Student: What are we starting from?

Tutor: The target is a YdhG-like domain-containing protein: MKSEVAKSIDEYIGRFPKDVQDILQKVRSIIQKEAPEASEAISYAMPTFVQNGNLVHFAAYAKHIGFYALPSGNLAFQKEISKYKNGKGSIQFPLDEPIPYTLIKKIVKFRVSENLEKQKKKTQKKKTTNSKKPILKKS

The starting design is a helical minibinder of 67 residues: SEKRELLRRFIEEIRAFDPGAVVTVEDVENFVREGFSREDLEDAFGALTKDPELRRRYKRLLRVAFQ

Modelled complex:
Amino acid sequence: MKSEVAKSIDEYIGRFPKDVQDILQKVRSIIQKEAPEASEAISYAMPTFVQNGNLVHFAAYAKHIGFYALPSGNLAFQKEISKYKNGKGSIQFPLDEPIPYTLIKKIVKFRVSENLEKQKKKTQKKKTTNSKKPILKKS
Amino acid sequence: SEKRELLRRFIEEIRAFDPGAVVTVEDVENFVREGFSREDLEDAFGALTKDPELRRRYKRLLRVAFQ
Repeated sequence: MKSEVAKSIDEYIGRFPKDVQDILQKVRSIIQKEAPEASEAISYAMPTFVQNGNLVHFAAYAKHIGFYALPSGNLAFQKEISKYKNGKGSIQFPLDEPIPYTLIKKIVKFRVSENLEKQKKKTQKKKTTNSKKPILKKS
Repeated sequence: SEKRELLRRFIEEIRAFDPGAVVTVEDVENFVREGFSREDLEDAFGALTKDPELRRRYKRLLRVAFQ
């Protein structure tokens, strides 16, 4: 029985014309390079990279690449993405224009750092709550 | 958990229509918690299928998810 929703990023990419496949593989490769410890997944039927939580998602439409940097990614790169159609956590890169691979790289790097920093704060918070704090009394 | 039961039911309807669907209640809940808008997720799914009936089912799922 044939599924309309891909079960892997490989299967997802294989459903598109060759020129679109090449673009999708390059986006995937950039994410893999910037996030070598990330795992691949399909979430909400969409190619997804995961490292300390979801990092980014991406998809191909008829006339654009959808890149999903999450709201924090879109906010951090608000000026650079303003020339593209964008939503709260989504960005549209037209297929009839050069794909801004350098911008994608920067966004992924930011998202990796943001997730890592969130994880570090969790670890530091645990360490602080277990630490003994001397009470200093001086007149 | 009335909302979560509706999400579960609509995902079951999606899977009856497309038995290989990989979407879960947890996926939808995670996307909402991550702060995406409904439009973000409607656009995201529009790239994954050309079947208008499947798209309508996902749109209904998202309406519940964002209530």

The structures here come from modelling, and the binding effects are computed from those interfaces, not measured.

Student: How does the binder sit?

Tutor: In its second helix, F31 rests against target Y44, while E34 hydrogen bonds to target N54 and lies against L70. Binder F36, in the following loop, meets target H57 and Y68, both on strands. In the third helix, binder L48 leans on target A45. We compare each trial with the template, the best design so far.

Student: What happens with G46A in the third helix and R60E in the fourth?

Tutor: Together they are predicted to strengthen binding, and both enter the template. Neither position holds a steady contact with the target, before or after. The binder shifts, however, bringing its D18 against target K2, V22 against V5 and D40 against G87. Alanine favors a helix more than glycine does, which may help, but the charge reversal comes with it, so we cannot credit either alone.

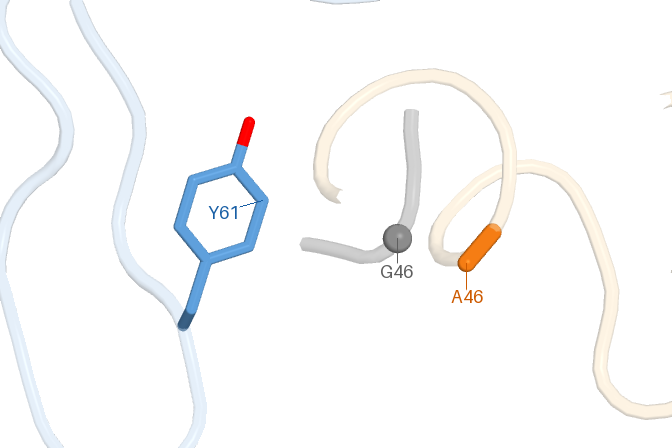
G46A near target Y61, with the old side chain gray, the new one orange and target residues blue. These views use one predicted model apiece and draw its polar contacts as dashes; the text follows the consensus of the predictions, so the two can differ.

Student: What about G20D with A21L, in the loop before the second helix?

Tutor: Predicted binding is weaker, so the template stands. Both original residues graze target S3. The new aspartate lies against target K2, while the leucine finds no lasting partner. As the binder moves, its E34 and G35 gain hydrogen bonds to target H57 and G89, but the D18 and V22 contacts go, as does G35's bond to target K88. An acid beside a lysine looks attractive, yet the pair may disturb the loop's shape.

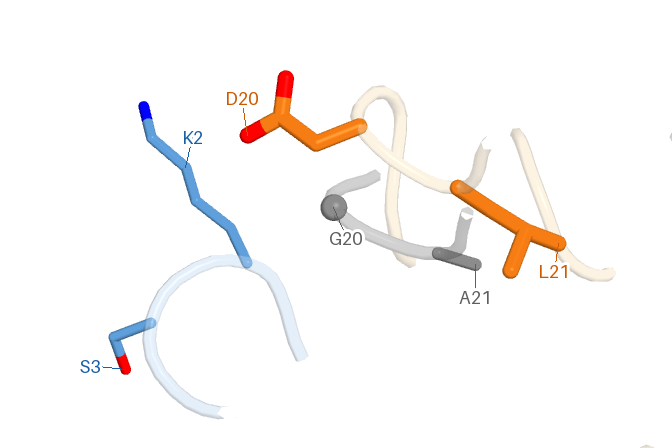
G20D and A21L with target K2 and S3.

Student: And G20F on its own?

Tutor: It is predicted to weaken binding greatly. The ring reaches target K2, where glycine only brushed S3, and the binder repositions. Its F36 gains target Y44 but loses L70 and G89, and G35 trades its bond to target K88 for one to G89. Glycine permits backbone angles that other residues resist, and this loop may need that freedom.

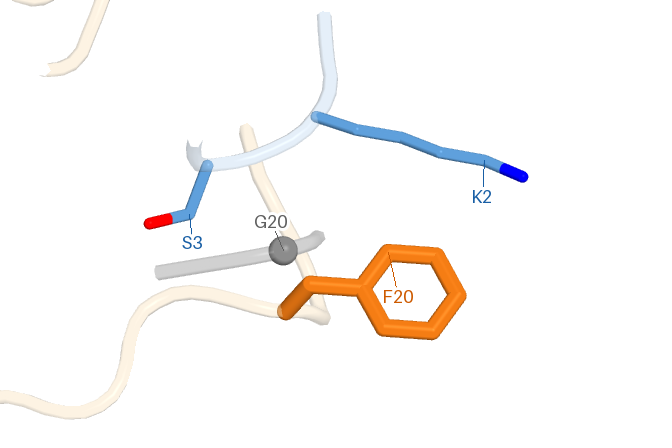
G20F with target K2 and S3.

Student: How does A44L, in the third helix, fare?

Tutor: The modelled interaction gets stronger, and the mutation is kept. The binder's alanine sat against target M46, whereas leucine lightly touches target Y44, A45, M46 and Y61. In the shifted pose, binder N30 and E34 settle against target Y44, and E34 bonds to H57. Some contacts go, including binder V22 with target V5 and F36 with L70. The larger hydrophobic side chain may help by reseating the binder, since its own contacts are faint.

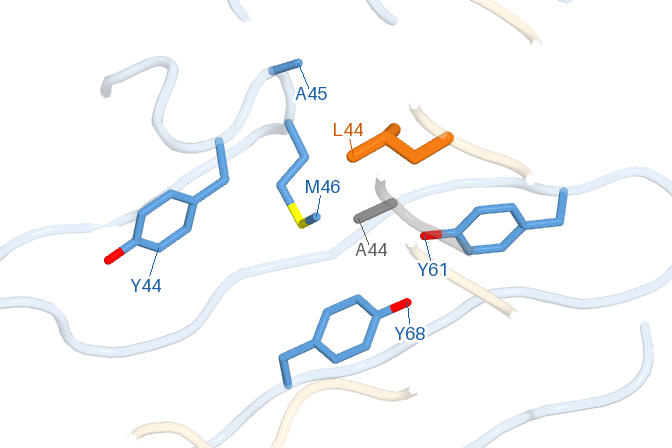
A44L among target Y44, A45, M46, Y61 and Y68.

Student: What does G20F do on this new template?

Tutor: Predicted binding is much weaker. A glancing contact with target S3 becomes an equally faint one with K2. That exchange hardly accounts for the loss, so I suspect the loop's shape again.

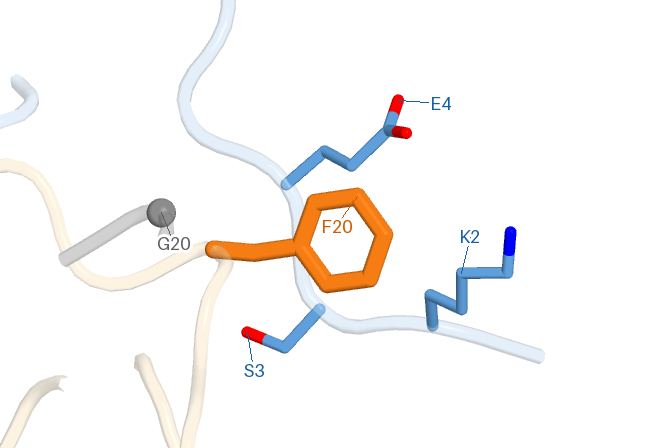
G20F beside target K2, S3 and E4.

Student: What about A47S, also in the third helix?

Tutor: It is predicted to be very damaging. Neither alanine nor serine keeps in touch with the target, so contacts offer no explanation. Serine is more polar and less suited to helices, so it might unsettle this part of the binder.

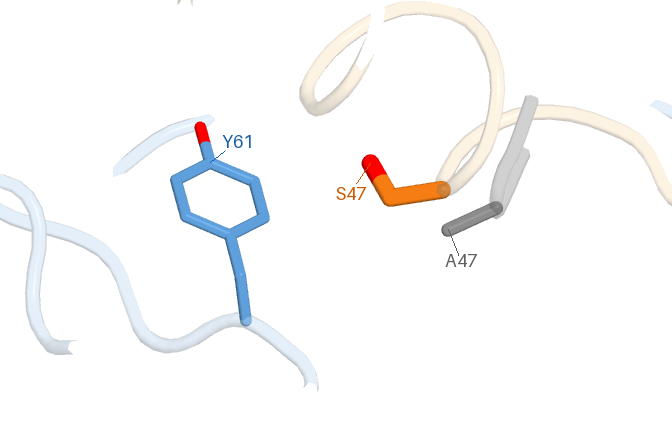
A47S near target Y61.

Student: And R33I in the second helix?

Tutor: The modelled interaction gets far weaker. Both side chains merely skim target P71, but the binder moves, and its D40 loses hydrogen bonds to target H64 and Y68, along with its contact with Y61. Replacing a flexible, charged residue with a branched hydrophobic one seems to cost polar contacts some distance away.

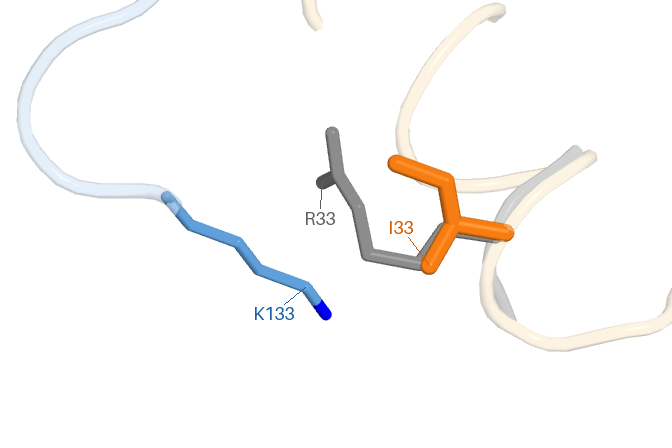
R33I with target K133.

Student: What comes of N30Q in that same helix?

Tutor: Binding is predicted to weaken sharply. The binder's asparagine sits against target Y44, while glutamine only brushes Y44 and N54. The amide group is the same, but an extra carbon in the side chain appears to spoil the fit against the ring.

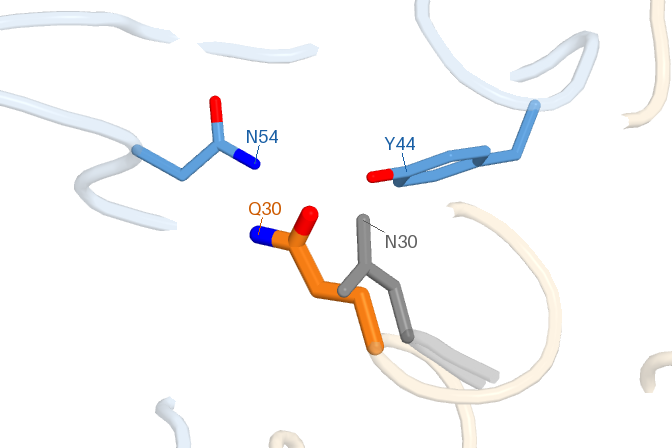
N30Q with target Y44 and N54.

Student: How about L41D in the third helix, with D51G in the loop after it?

Tutor: The pair is predicted to be severely damaging. Originally, binder L41 just grazes target M46, and D51 grazes M1. With both mutations, the binder can no longer be placed reliably, so there are no new contacts to interpret. Putting a charge where leucine may support the binder's core is a plausible cause, but the glycine could contribute too.

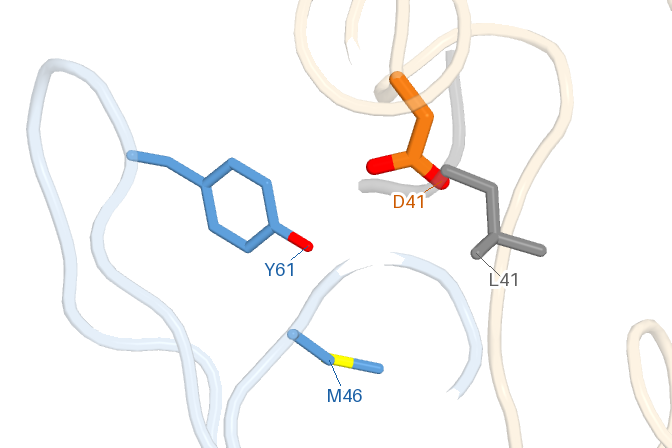
The L41D site with target M46 and Y61.

Student: What does D27M do in the second helix?

Tutor: It is predicted to be advantageous, and it joins the template. Both residues lie against target Y44. Methionine offers that ring a flexible, nonpolar surface and avoids the cost of shielding a charge from water, which probably explains the gain. It comes even though binder E34 loses its bond to target H57 and L48 leaves target A45.

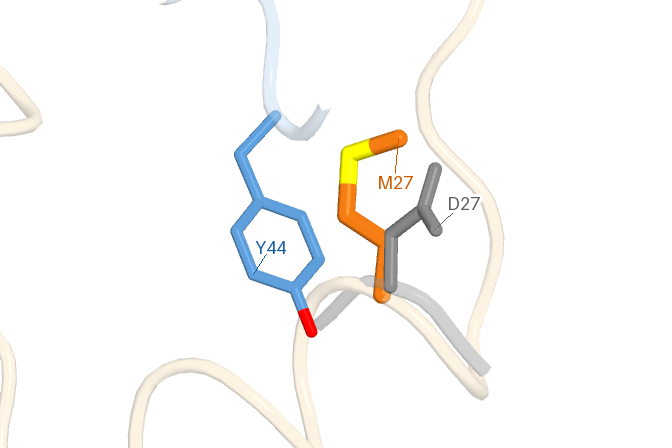
D27M against target Y44.

Student: How does A47S behave with that methionine present?

Tutor: Predicted binding is weaker, though the drop is smaller than before. Again, neither residue has a steady partner on the target. Both results fit the idea that alanine serves the binder's own helix.

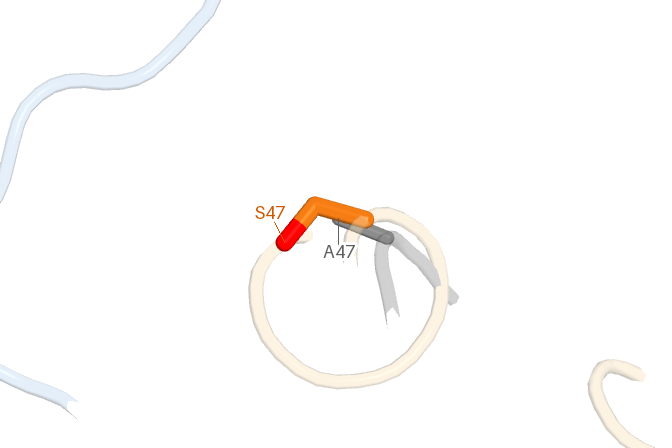
A47S, with no target residue close enough to be drawn.

Student: What about N30R?

Tutor: The modelled interaction gets weaker. Arginine keeps asparagine's contact with target Y44 and adds a hydrogen bond to it, while binder L44 gains target A45. However, binder E34 loses both its hydrogen bond and its packing with that tyrosine. The arginine seems to displace a useful neighbor. Together with the glutamine result, this suggests that a compact side chain suits position 30.

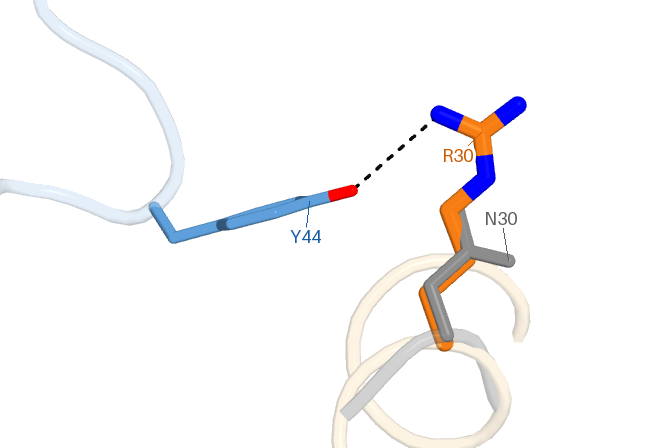
N30R against target Y44.

Student: And F36Y, combined with L62F in the fourth helix?

Tutor: They are predicted to weaken binding substantially. Binder F36 nestles among target Y44, M46, H57 and Y68. Tyrosine retains only Y68 of these, moving over to L70, P71 and G89 and hydrogen bonding to the L70 backbone. The binder shifts toward target K88, losing E39's salt bridge to K85, G35's backbone bond to G89 and E34's packing on Y44. The added hydroxyl may not suit the original pocket. Position 62 has no steady target contact either way, but a larger residue there could alter the fold, so the cause stays uncertain.

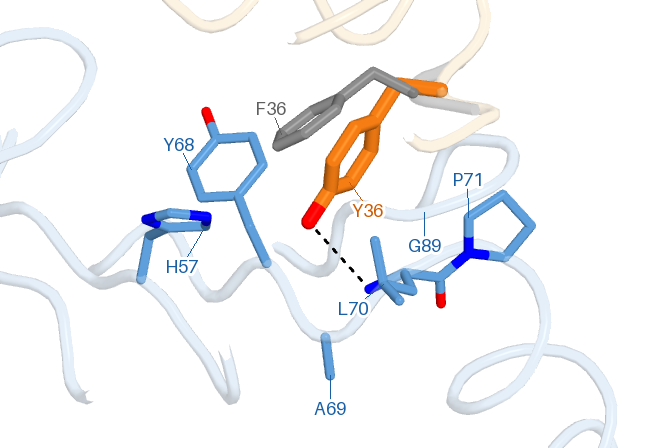
F36Y with target H57, Y68, A69, L70, P71 and G89, the old binder laid onto the new pose.

Student: What does G20F give on the present template?

Tutor: Once more, predicted binding is far weaker. Glycine has no steady contact here, and phenylalanine only skims target K2. Binder E34 regains target H57 and L44 meets target M46, so the contacts do not explain the decline. A similar result on each template points toward a backbone preference for glycine.

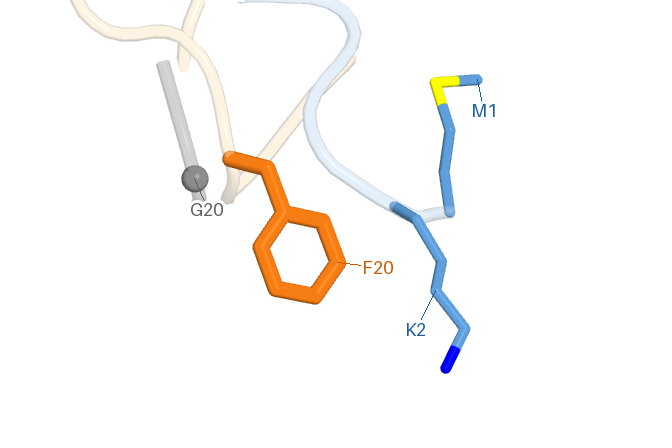
G20F beside target M1 and K2.

Student: What about V22T, in the same loop?

Tutor: It is predicted to be damaging. In this template, binder V22 is back against target V5, and threonine loses that contact. The two side chains are similar in shape, but threonine has a hydroxyl in place of a methyl, which likely suits a hydrophobic partner less well.

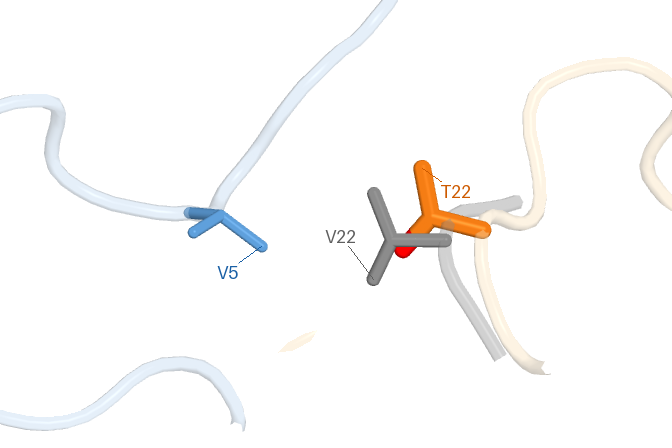
V22T with target V5.

Student: And S37G, just before the third helix?

Tutor: That mutation is predicted to weaken binding. Serine lightly touches target Y68 and S90, and glycine keeps only the touch on S90. Binder E34 gains a bond to target H57 and L44 gains target M46, without making up the difference. Serine often caps the start of a helix, so losing it may loosen this segment.

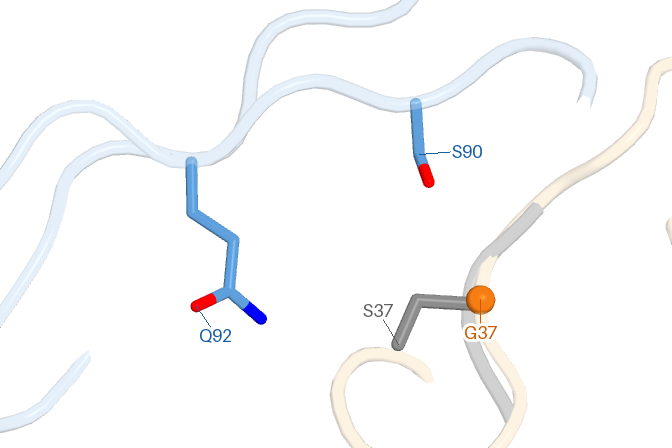
S37G with target S90 and Q92.

Student: What happens with F36P?

Tutor: The modelled interaction gets much weaker. The phenylalanine ring that meets target Y44, M46, H57 and Y68 is gone, and no dependable binding arrangement emerges. Proline cannot reach as far and also constrains the backbone, so both the pocket contact and the loop's shape probably suffer.

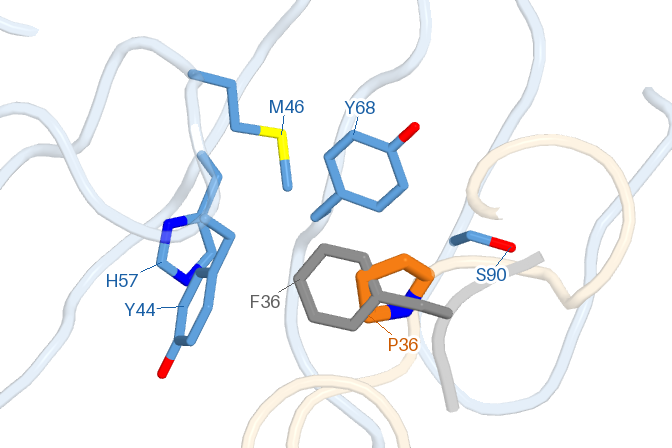
The F36P site with target Y44, M46, H57, Y68 and S90.

Student: How do A47S and L48G fare together?

Tutor: Predicted binding is far weaker. In the template, binder L48 rests on target E4 and V5, while A47 has no steady contact. The mutated binder's position is too uncertain to read contacts from. A47S alone costs less on this template, so L48G probably adds to the harm by removing a hydrophobic contact and loosening the helix.

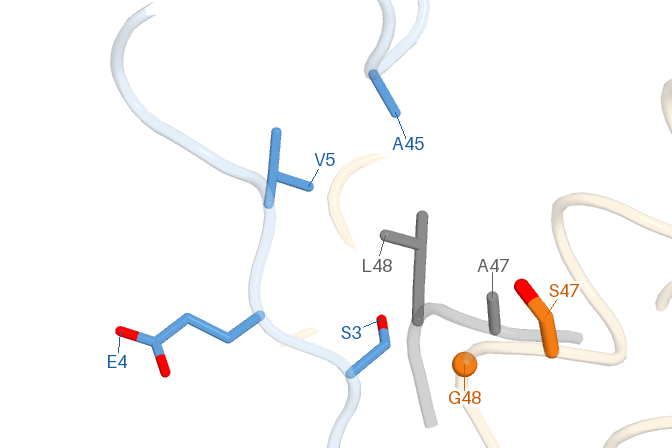
The L48G and A47S sites with target S3, E4, V5 and A45.

Student: And V22T together with N30R?

Tutor: The combination is predicted to weaken binding, as each mutation does separately. Threonine again loses target V5, and arginine bonds to target Y44 while binder E34 loses its hold there. New contacts from binder D18 to target M1 and from L44 to target A45 evidently do not compensate.

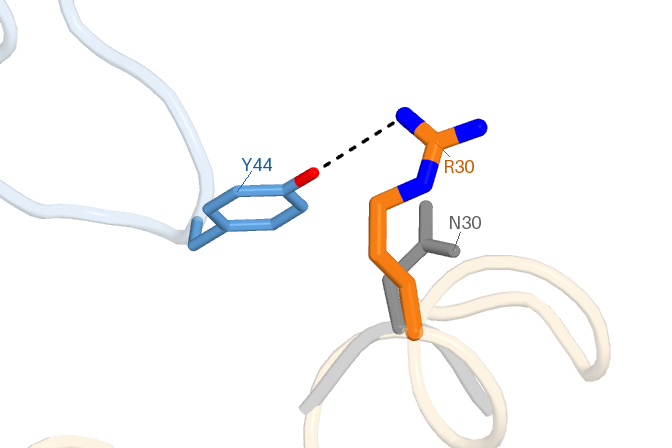
N30R against target Y44.

Student: Which design comes out best overall?

Tutor: The one carrying D27M, A44L, G46A and R60E. Its predicted binding is much stronger than the starting design's, and its interface is modelled with confidence. Its sequence is: SEKRELLRRFIEEIRAFDPGAVVTVEMVENFVREGFSREDLEDLFAALTKDPELRRRYKELLRVAFQ

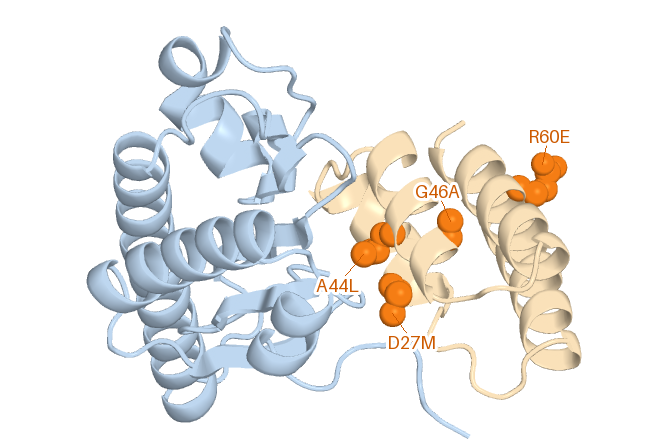
The whole final complex, with the target pale blue, the binder pale orange and the side chains that differ from the start as orange spheres.

Student: So what does this target want from a binder?

Tutor: The predictions favor surrounding target Y44 with binder M27, N30, F31 and E34. That means nonpolar side chains at 27 and 31, a compact amide at 30, and a glutamate free to hydrogen bond to the tyrosine. They also favor phenylalanine at binder position 36, set among target Y44, M46, H57 and Y68. Hydrophobic V22 and L48 cover target V5, and leucine is preferred to alanine at binder position 44.

Polar contacts complete the modelled interface, although these positions are not tested directly. Binder G35 makes backbone hydrogen bonds with target G89 and S90, E39 forms a salt bridge with K85, and D40 bonds to H64, Y68 and Q92. Binder D40 and D43 also lie against target Y61.

Student: And what should a design avoid?

Tutor: The predictions disfavor a bulky ring at binder position 20, threonine at 22, longer polar side chains at 30 and proline at 36. They also favor keeping R33, S37 and A47, even though these make little or no contact with the target. An added hydrogen bond deserves caution when it costs a neighbor its contacts, as with N30R. Above all, the predictions favor preserving the fit around target Y44 and the pocket holding binder F36, along with the loops and helices that support them.